The target is a phage protein.

Target sequence: MAVEKIDLLAFTISGAERLDPIRVMIENYEPGKGRITITCYGKAWTGAWFAMGGDSVQEFIKRVSNEYLIGYFDPDLRRTVDDDNDANLMFVKSEIIKLRKGKDIEASEAREMWFEAENAEDVKVSCCDCRIGDKLPDLLGDDPWYAKWPSVPNHKYQYLDRIVNAVRVGLSEMERAA

Starting minibinder sequence: SREEEMKSALYLLQQVHYMRGEKPISEETYQEALDLWNKTYADYLEGKISAEEMDQYLDQVFDILVENSNNLDQ

Predicted starting complex, target first:
Amino acid sequence: MAVEKIDLLAFTISGAERLDPIRVMIENYEPGKGRITITCYGKAWTGAWFAMGGDSVQEFIKRVSNEYLIGYFDPDLRRTVDDDNDANLMFVKSEIIKLRKGKDIEASEAREMWFEAENAEDVKVSCCDCRIGDKLPDLLGDDPWYAKWPSVPNHKYQYLDRIVNAVRVGLSEMERAA
Amino acid sequence: SREEEMKSALYLLQQVHYMRGEKPISEETYQEALDLWNKTYADYLEGKISAEEMDQYLDQVFDILVENSNNLDQ
């Protein structure tokens, strides 16, 4: 077992909009090989690359996309999420209004569907499963699972995206100051 | 039952306020819906209309909101 002290570039970024202070640690092994570690509010992300085309980590980070970086930092993190019940509720309400305005259902039926949607634990399930839904199974036609159910932005993705942007700015600021 | 009818009416009132807050409807539409709702509920409590008559008027309140909602543009 051997222990060696290493030198690395470390800095903080403070005052970025809607972000706690960010700590960044960069180690360049050689041209085209290195790693970065980013911490914020007790969370940490790291990426290491061994074929960056001769770039330093700083150069590589500035030229690749946020999606590419986030894919390395948190591979399971998606840009959007499905099955948000508030978004699904707004979708169902819009569909009820559309059908009633087109006179495809009676006003009483529309009110009953609206009441059921407001009280549903999971409005999508109520539309899709006649053992759970009462009136809502009649709303979306033959294959309600395949209706155009919405996706919503993933706040965790947006958070890391803001951090990556702050790091890009911080790297540029440090380059200018050198 | 009377209790169920009153509950249904109160939920529709919540919808009237919700649609104003989210601004799918104009202030004029909101006031029209609210005025009809208030009269209907007062008349029902005073025994001037039946539960069936109240449901018919509440259906009209719903239609005022629907016909003037921007969410139904096709």

The structures and binding effects described here may be plausible, but all were computed and none was measured.

The first design made two mutations, L10A+E67L, in the starting binder, which served as the parent sequence until a variant outranked it. L10, in helix 1, had no steady contact with the target, while E67, in helix 3, formed a salt bridge with the target's K103. The pair was predicted to diminish binding, and the variant could not be placed on the target with confidence. Leucine cannot pair with a lysine's charge, which makes E67L the natural suspect, although L10A may also have contributed.

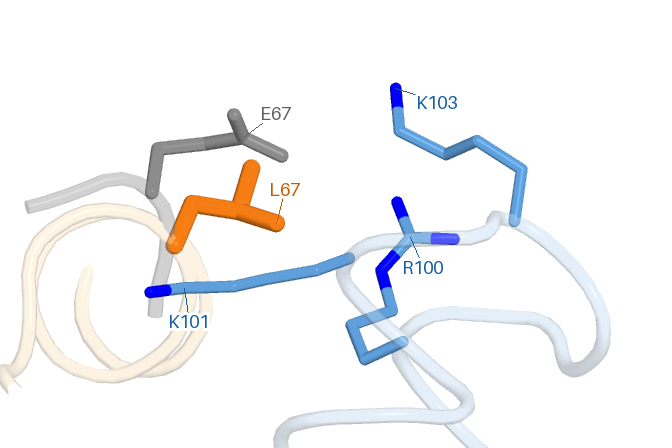
E67L near the target's R100, K101 and K103, with the old side chain in gray, the new one in orange and target residues in blue. The close-ups each come from a single predicted structure, whose polar contacts are dashed; the text follows the consensus of the predictions, so the two can differ.

Y11W+F62Y exchanged two aromatic residues for other aromatics. The binder's Y11, in helix 1, rested against the target's F115, and its F62, in helix 3, lay against A110, R111 and W114. This design was predicted to bind more weakly than the parent sequence, and its bound arrangement was uncertain. A larger ring at 11 or an added hydroxyl at 62 might have fitted poorly, but their effects could not be separated.

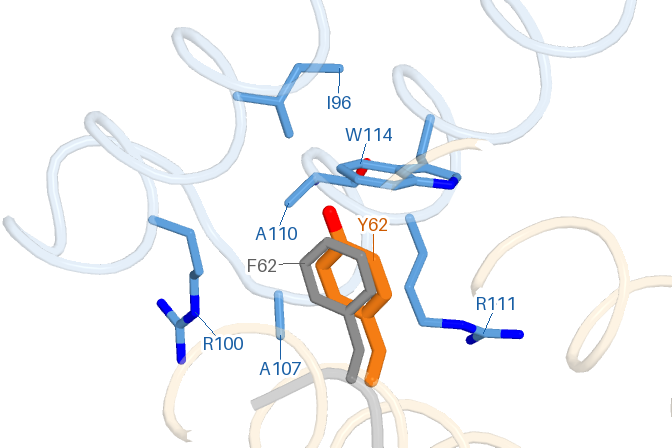
F62Y overlaid on the parent's pose, with the target's A110, R111 and W114 among its neighbors.

Next came L58V+L72S. In the parent sequence, L58 in helix 3 touched the target's R111, and L72, in the loop after that helix, touched the target's I97. Together the mutations were predicted to diminish binding. No reliable complex emerged, but both shorten a leucine and serine is also polar, so lost nonpolar contact is a reasonable guess.

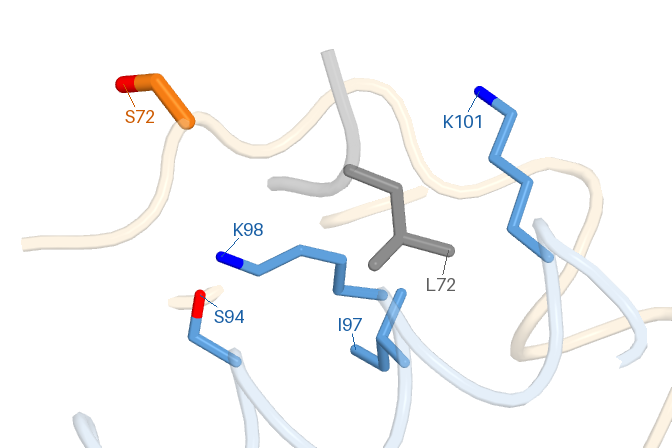
L72S on the parent's pose, beside target residues S94, I97, K98 and K101.

D59Y replaced a helix 3 aspartate that sat against the target's A107 and S108 and formed a salt bridge with its R111. The variant was predicted to bind much more weakly. Its contacts could not be trusted, but tyrosine probably cost the binder a charge pairing while forcing a large ring into a space suited to a short side chain.

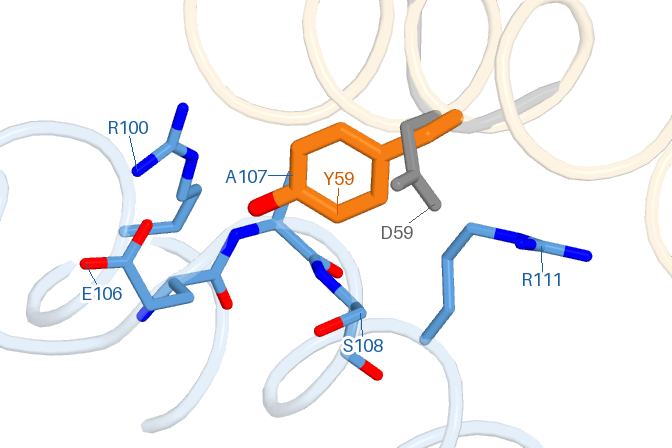
D59Y superimposed on the parent's pose, with target residues including A107, S108 and R111.

In L12A+F62Q, the first mutation trimmed a helix 1 leucine that only grazed the target's R111. The second removed the ring lying against the target's A110, R111 and W114. The combination was predicted to diminish binding and left the binder's position unresolved. Polar, flexible glutamine seems a poor substitute for a flat hydrophobic ring, though the alanine may share the blame.

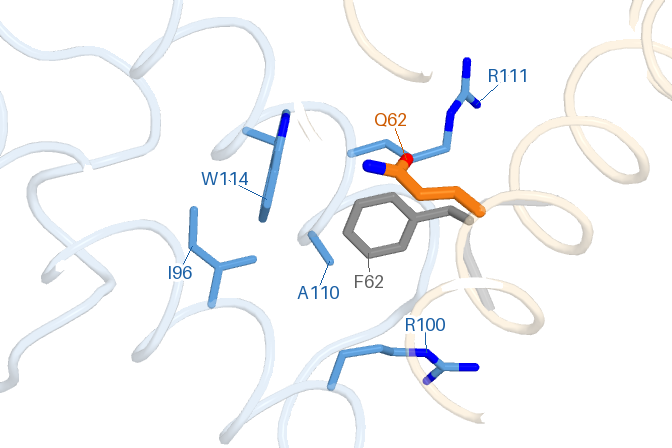
F62Q placed on the parent's pose among the target's I96, R100, A110, R111 and W114.

V66L added one carbon to a helix 3 side chain nestled among the target's I97, R100 and K101. It was predicted to diminish binding sharply, and there was no dependable picture of the complex. Leucine is hydrophobic like valine, so shape is the likelier issue: its longer reach may have held the helix away from the target.

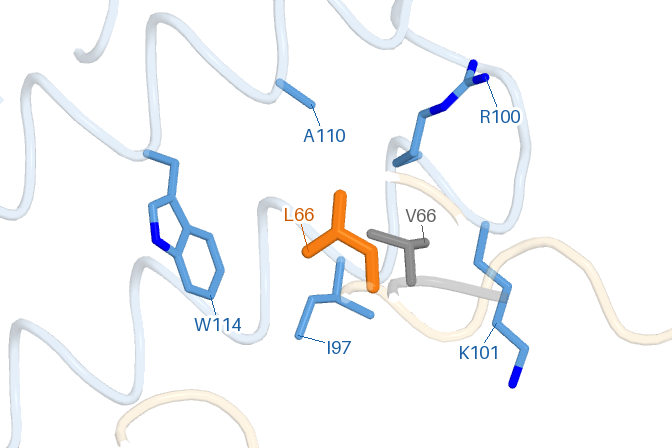
V66L with target residues I97, R100, K101, A110 and W114.

Another helix 3 aspartate, which formed a salt bridge with the target's R100, was changed in D63W. This design was predicted to bind more weakly. Where the tryptophan would settle was unclear. An indole can stack on arginine, but here it apparently offered too little to replace the negative charge.

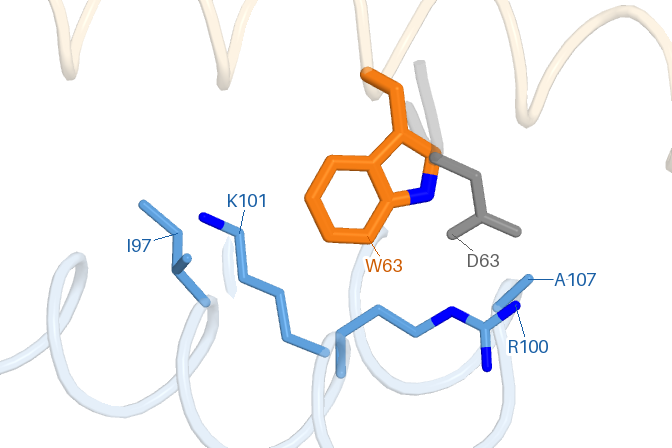
D63W alongside the target's I97, R100, K101 and A107.

L72E put an acid in place of the loop leucine that leaned on the target's I97. The mutation was predicted to diminish binding, with no well-defined bound structure. Although the target has lysines nearby, glutamate is poorly suited to covering an isoleucine. Like the earlier design containing L72S, this one suggested that position 72 needs a hydrophobic residue.

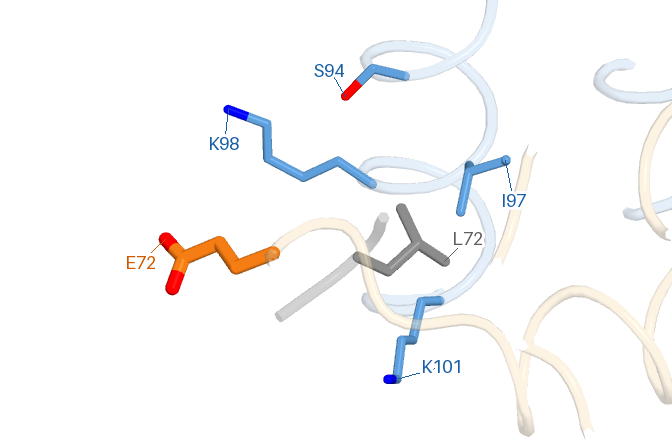
L72E laid over the parent's pose, near S94, I97, K98 and K101 of the target.

D59T returned to the aspartate that touched the target's A107 and S108 and paired with its R111. With threonine there, the binder was predicted to bind far more weakly and could not be positioned reliably. Threonine is close to aspartate in size, so bulk alone seems unlikely to explain the results at 59. What it shared with tyrosine was the missing charge.

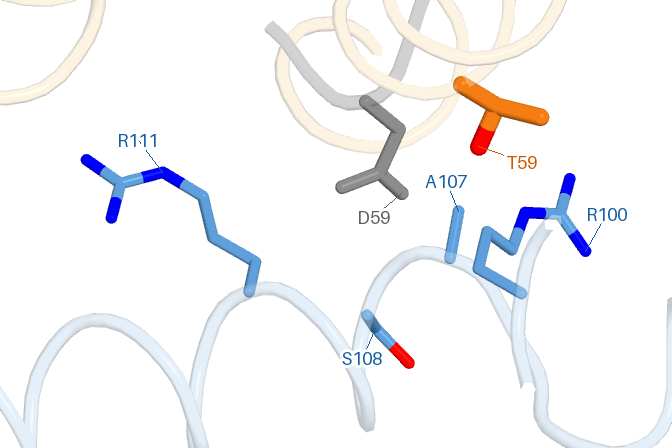
D59T and the target's R100, A107, S108 and R111.

D59A+D63L neutralized both aspartates, the partners of the target's R111 and R100 respectively. The double mutation was predicted to diminish binding greatly. It yielded no trustworthy contacts, but the outcome agreed with the single mutations at these sites and with the idea that the two arginines favor acidic partners.

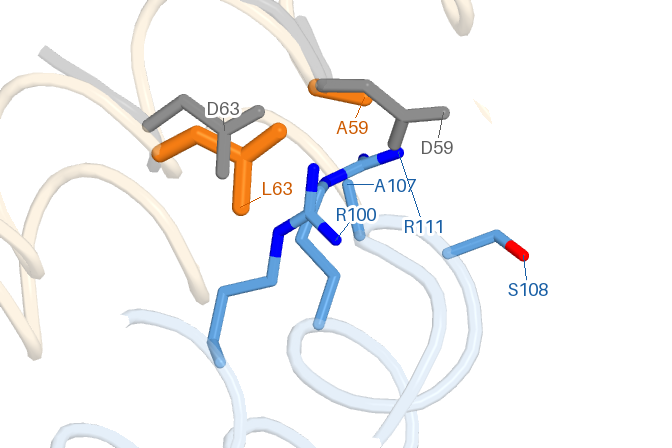
D59A+D63L mapped onto the parent's pose, with target residues R100, A107, S108 and R111.

With V66F, an aromatic ring replaced the valine tucked against the target's I97, R100 and K101. The design was predicted to bind much more weakly, and its placement remained in doubt. Leucine and phenylalanine had now fared alike, suggesting that this spot has little room for anything larger than valine.

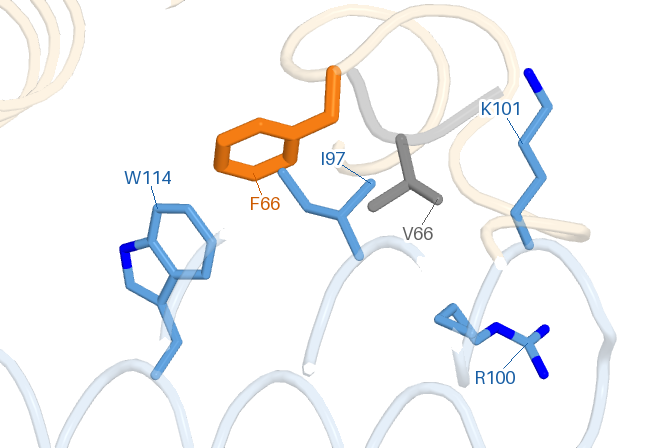
V66F overlaid on the parent's pose, next to the target's I97, R100, K101 and W114.

L58K introduced a positive charge where the binder's leucine had touched the target's R111. This was predicted to diminish binding. Without a credible complex the cause can only be inferred: lysine may repel the arginine, or it may lack the hydrophobic packing of leucine, as valine may have in the earlier double mutant.

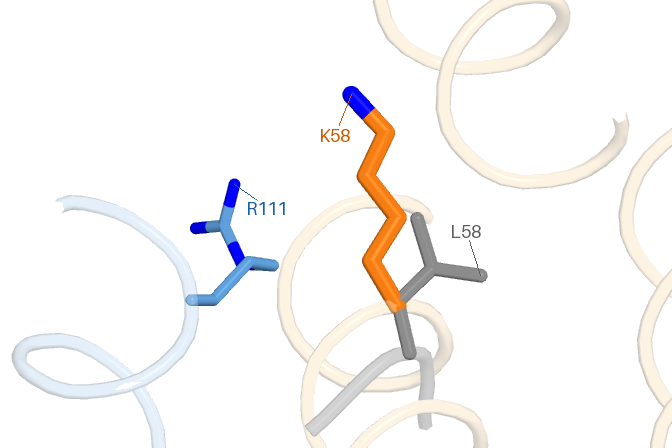
L58K beside the target's R111.

F62V swapped the ring that met the target's A110, R111 and W114 for a small branched side chain. The variant was predicted to bind far more weakly, with no clear bound arrangement. Valine probably could not span the same surface, and it is also less comfortable in a helix. Every design that replaced F62 fell behind, and this one showed the cost without a second mutation.

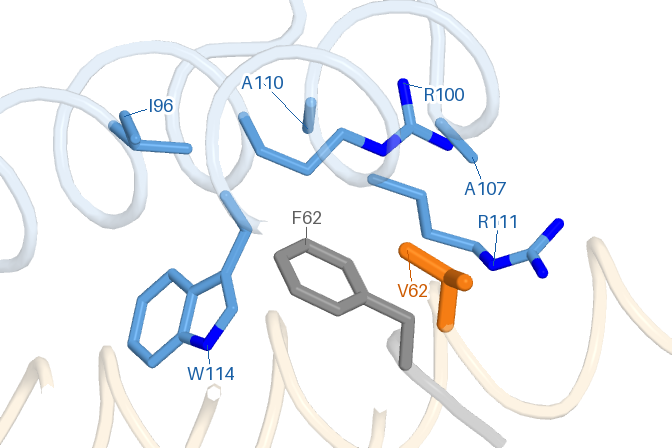
F62V on the parent's pose, surrounded by target residues including A110, R111 and W114.

N71L changed an asparagine in the loop after helix 3 that made no lasting contact with the target. The design was predicted to bind more tightly and became the parent sequence. L71 packed against the target's M90, K93 and I97. Elsewhere, the binder's Q15 came to rest on the target's E118, while V66 lost touch with the target's K101. The gain probably came from covering a nonpolar patch formed by methionine, isoleucine and the hydrocarbon stem of lysine.

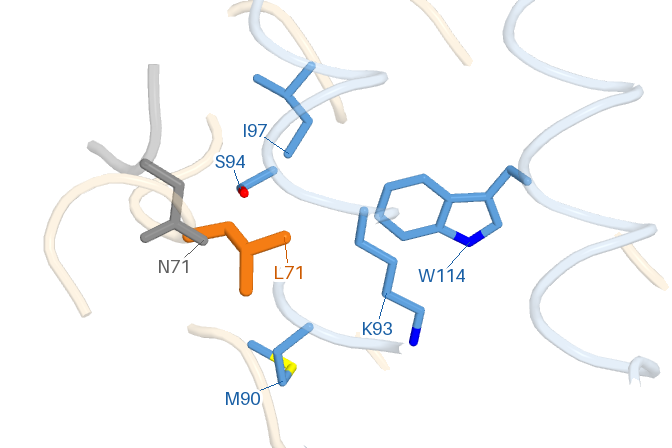
N71L with the target's M90, K93, S94, I97 and W114.

On the parent sequence carrying N71L, D63V replaced the aspartate paired with the target's R100. It was predicted to diminish binding and was not kept. V63 touched the target's A107, the binder's V66 reached the target's W114, and E67 took up a salt bridge with R100. These additions apparently did not make up for the original pairing, a reminder that new contacts need not mean a better interface.

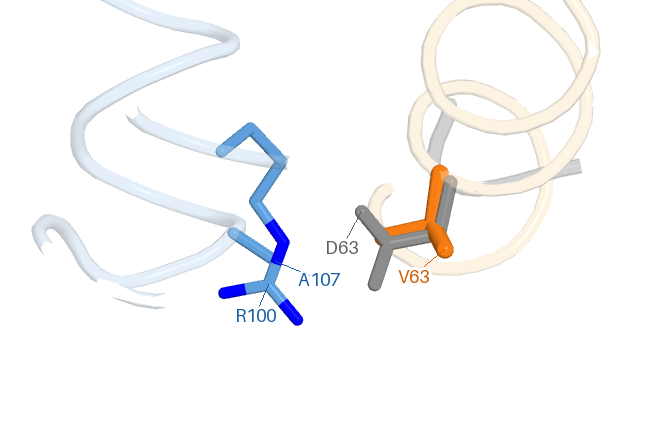
D63V near target residues R100 and A107.

P24W placed tryptophan at a binder loop position where proline had no consistent contact with the target. The mutation was predicted to boost binding, and it joined N71L in the parent sequence. W24 lay against the target's M90, K93 and W114, and the binder's Y18 gained a hydrogen bond to K93. The broad indole likely extended the hydrophobic contact around L71, though removing proline may also have let the loop adjust.

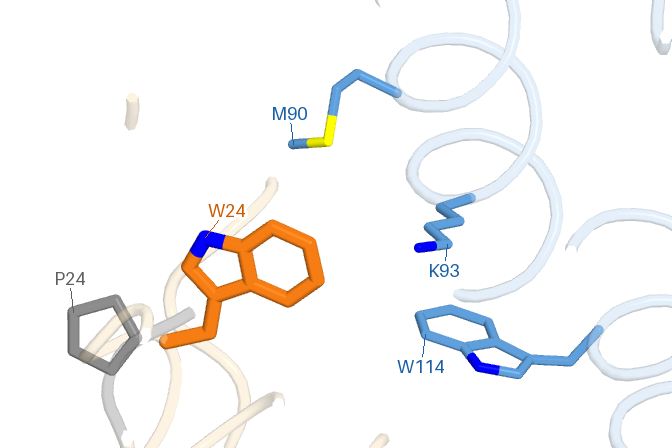
P24W alongside M90, K93 and W114 of the target.

L12I+M19F altered two helix 1 residues: L12 brushed the target's R111, and M19 rested on the target's W114. This design was predicted to bind more tightly, so both mutations were carried forward. I12 made fuller contact with R111, and F19 stayed against W114. The binder's Y11 and Q15 gained hydrogen bonds to the target's E118, and its D55 gained a backbone hydrogen bond with R111. In exchange, the binder's S8 lost its hydrogen bond to R111, Y11 stopped packing against E118, and Q15 stopped packing against W114. Aromatic contact between F19 and W114 is an appealing explanation, but neither mutation was tested alone.

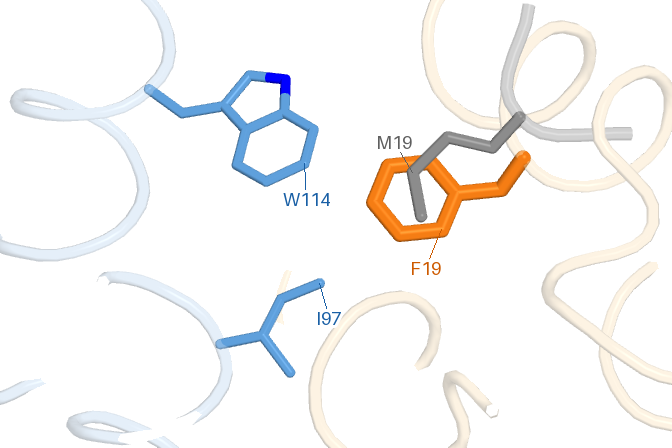
M19F with the target's I97 and W114.

D63F was made on this updated parent sequence, in which D63 paired with the target's R100 and also touched its A107. The variant was predicted to bind more weakly, so the aspartate stayed. F63 lay against both target residues but could form no salt bridge, and the binder's E67 lost its own bridges to the target's R100 and K103. As with tryptophan and valine, nonpolar surface seemed a poor trade for charge at 63.

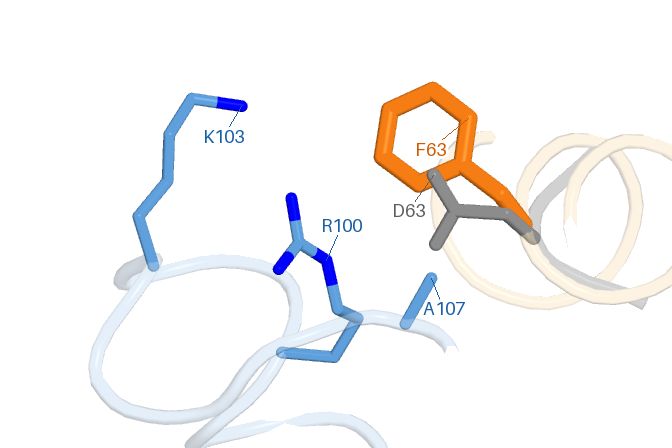
D63F among target residues R100, K103 and A107.

The best design overall carried L12I+M19F+P24W+N71L and was predicted to bind far more tightly than the starting binder.

Its sequence: SREEEMKSALYILQQVHYFRGEKWISEETYQEALDLWNKTYADYLEGKISAEEMDQYLDQVFDILVENSNLLDQ

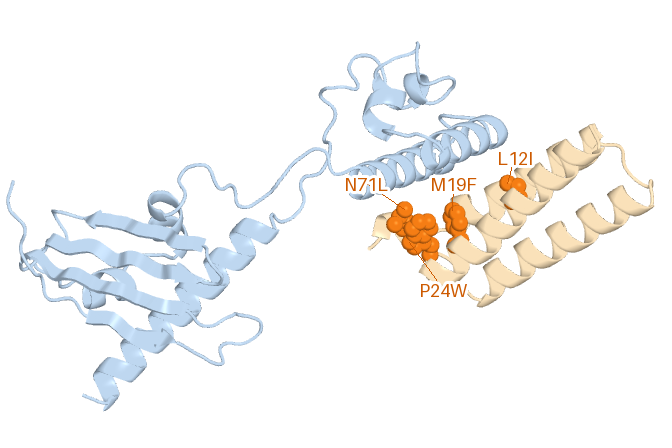
The whole final complex, with the target in pale blue, the binder in pale orange and side chains that differ from the start as orange spheres.

Against this target, the predictions favor a binder with acids along helix 3 and closely fitted hydrophobic residues beside them. D59 should face the target's R111, and D63 its R100. E67 can pair with the target's R100 and K103, although it was only changed alongside another mutation. Binder position 62 favors phenylalanine against the target's R111 and W114, while position 66 favors a compact valine against the target's I97 and R100.

Around that core, the predictions reward hydrophobic loop residues: leucines at binder positions 71 and 72 around the target's I97, and tryptophan at 24 across its M90 and W114. In helix 1, they favor I12 and F19 taken together, with Y11 and Q15 offering hydrogen bonds to the target's E118. The changes to avoid are neutralizing binder positions 59 or 63, shrinking 62, enlarging 66, putting lysine at 58 and making 72 polar.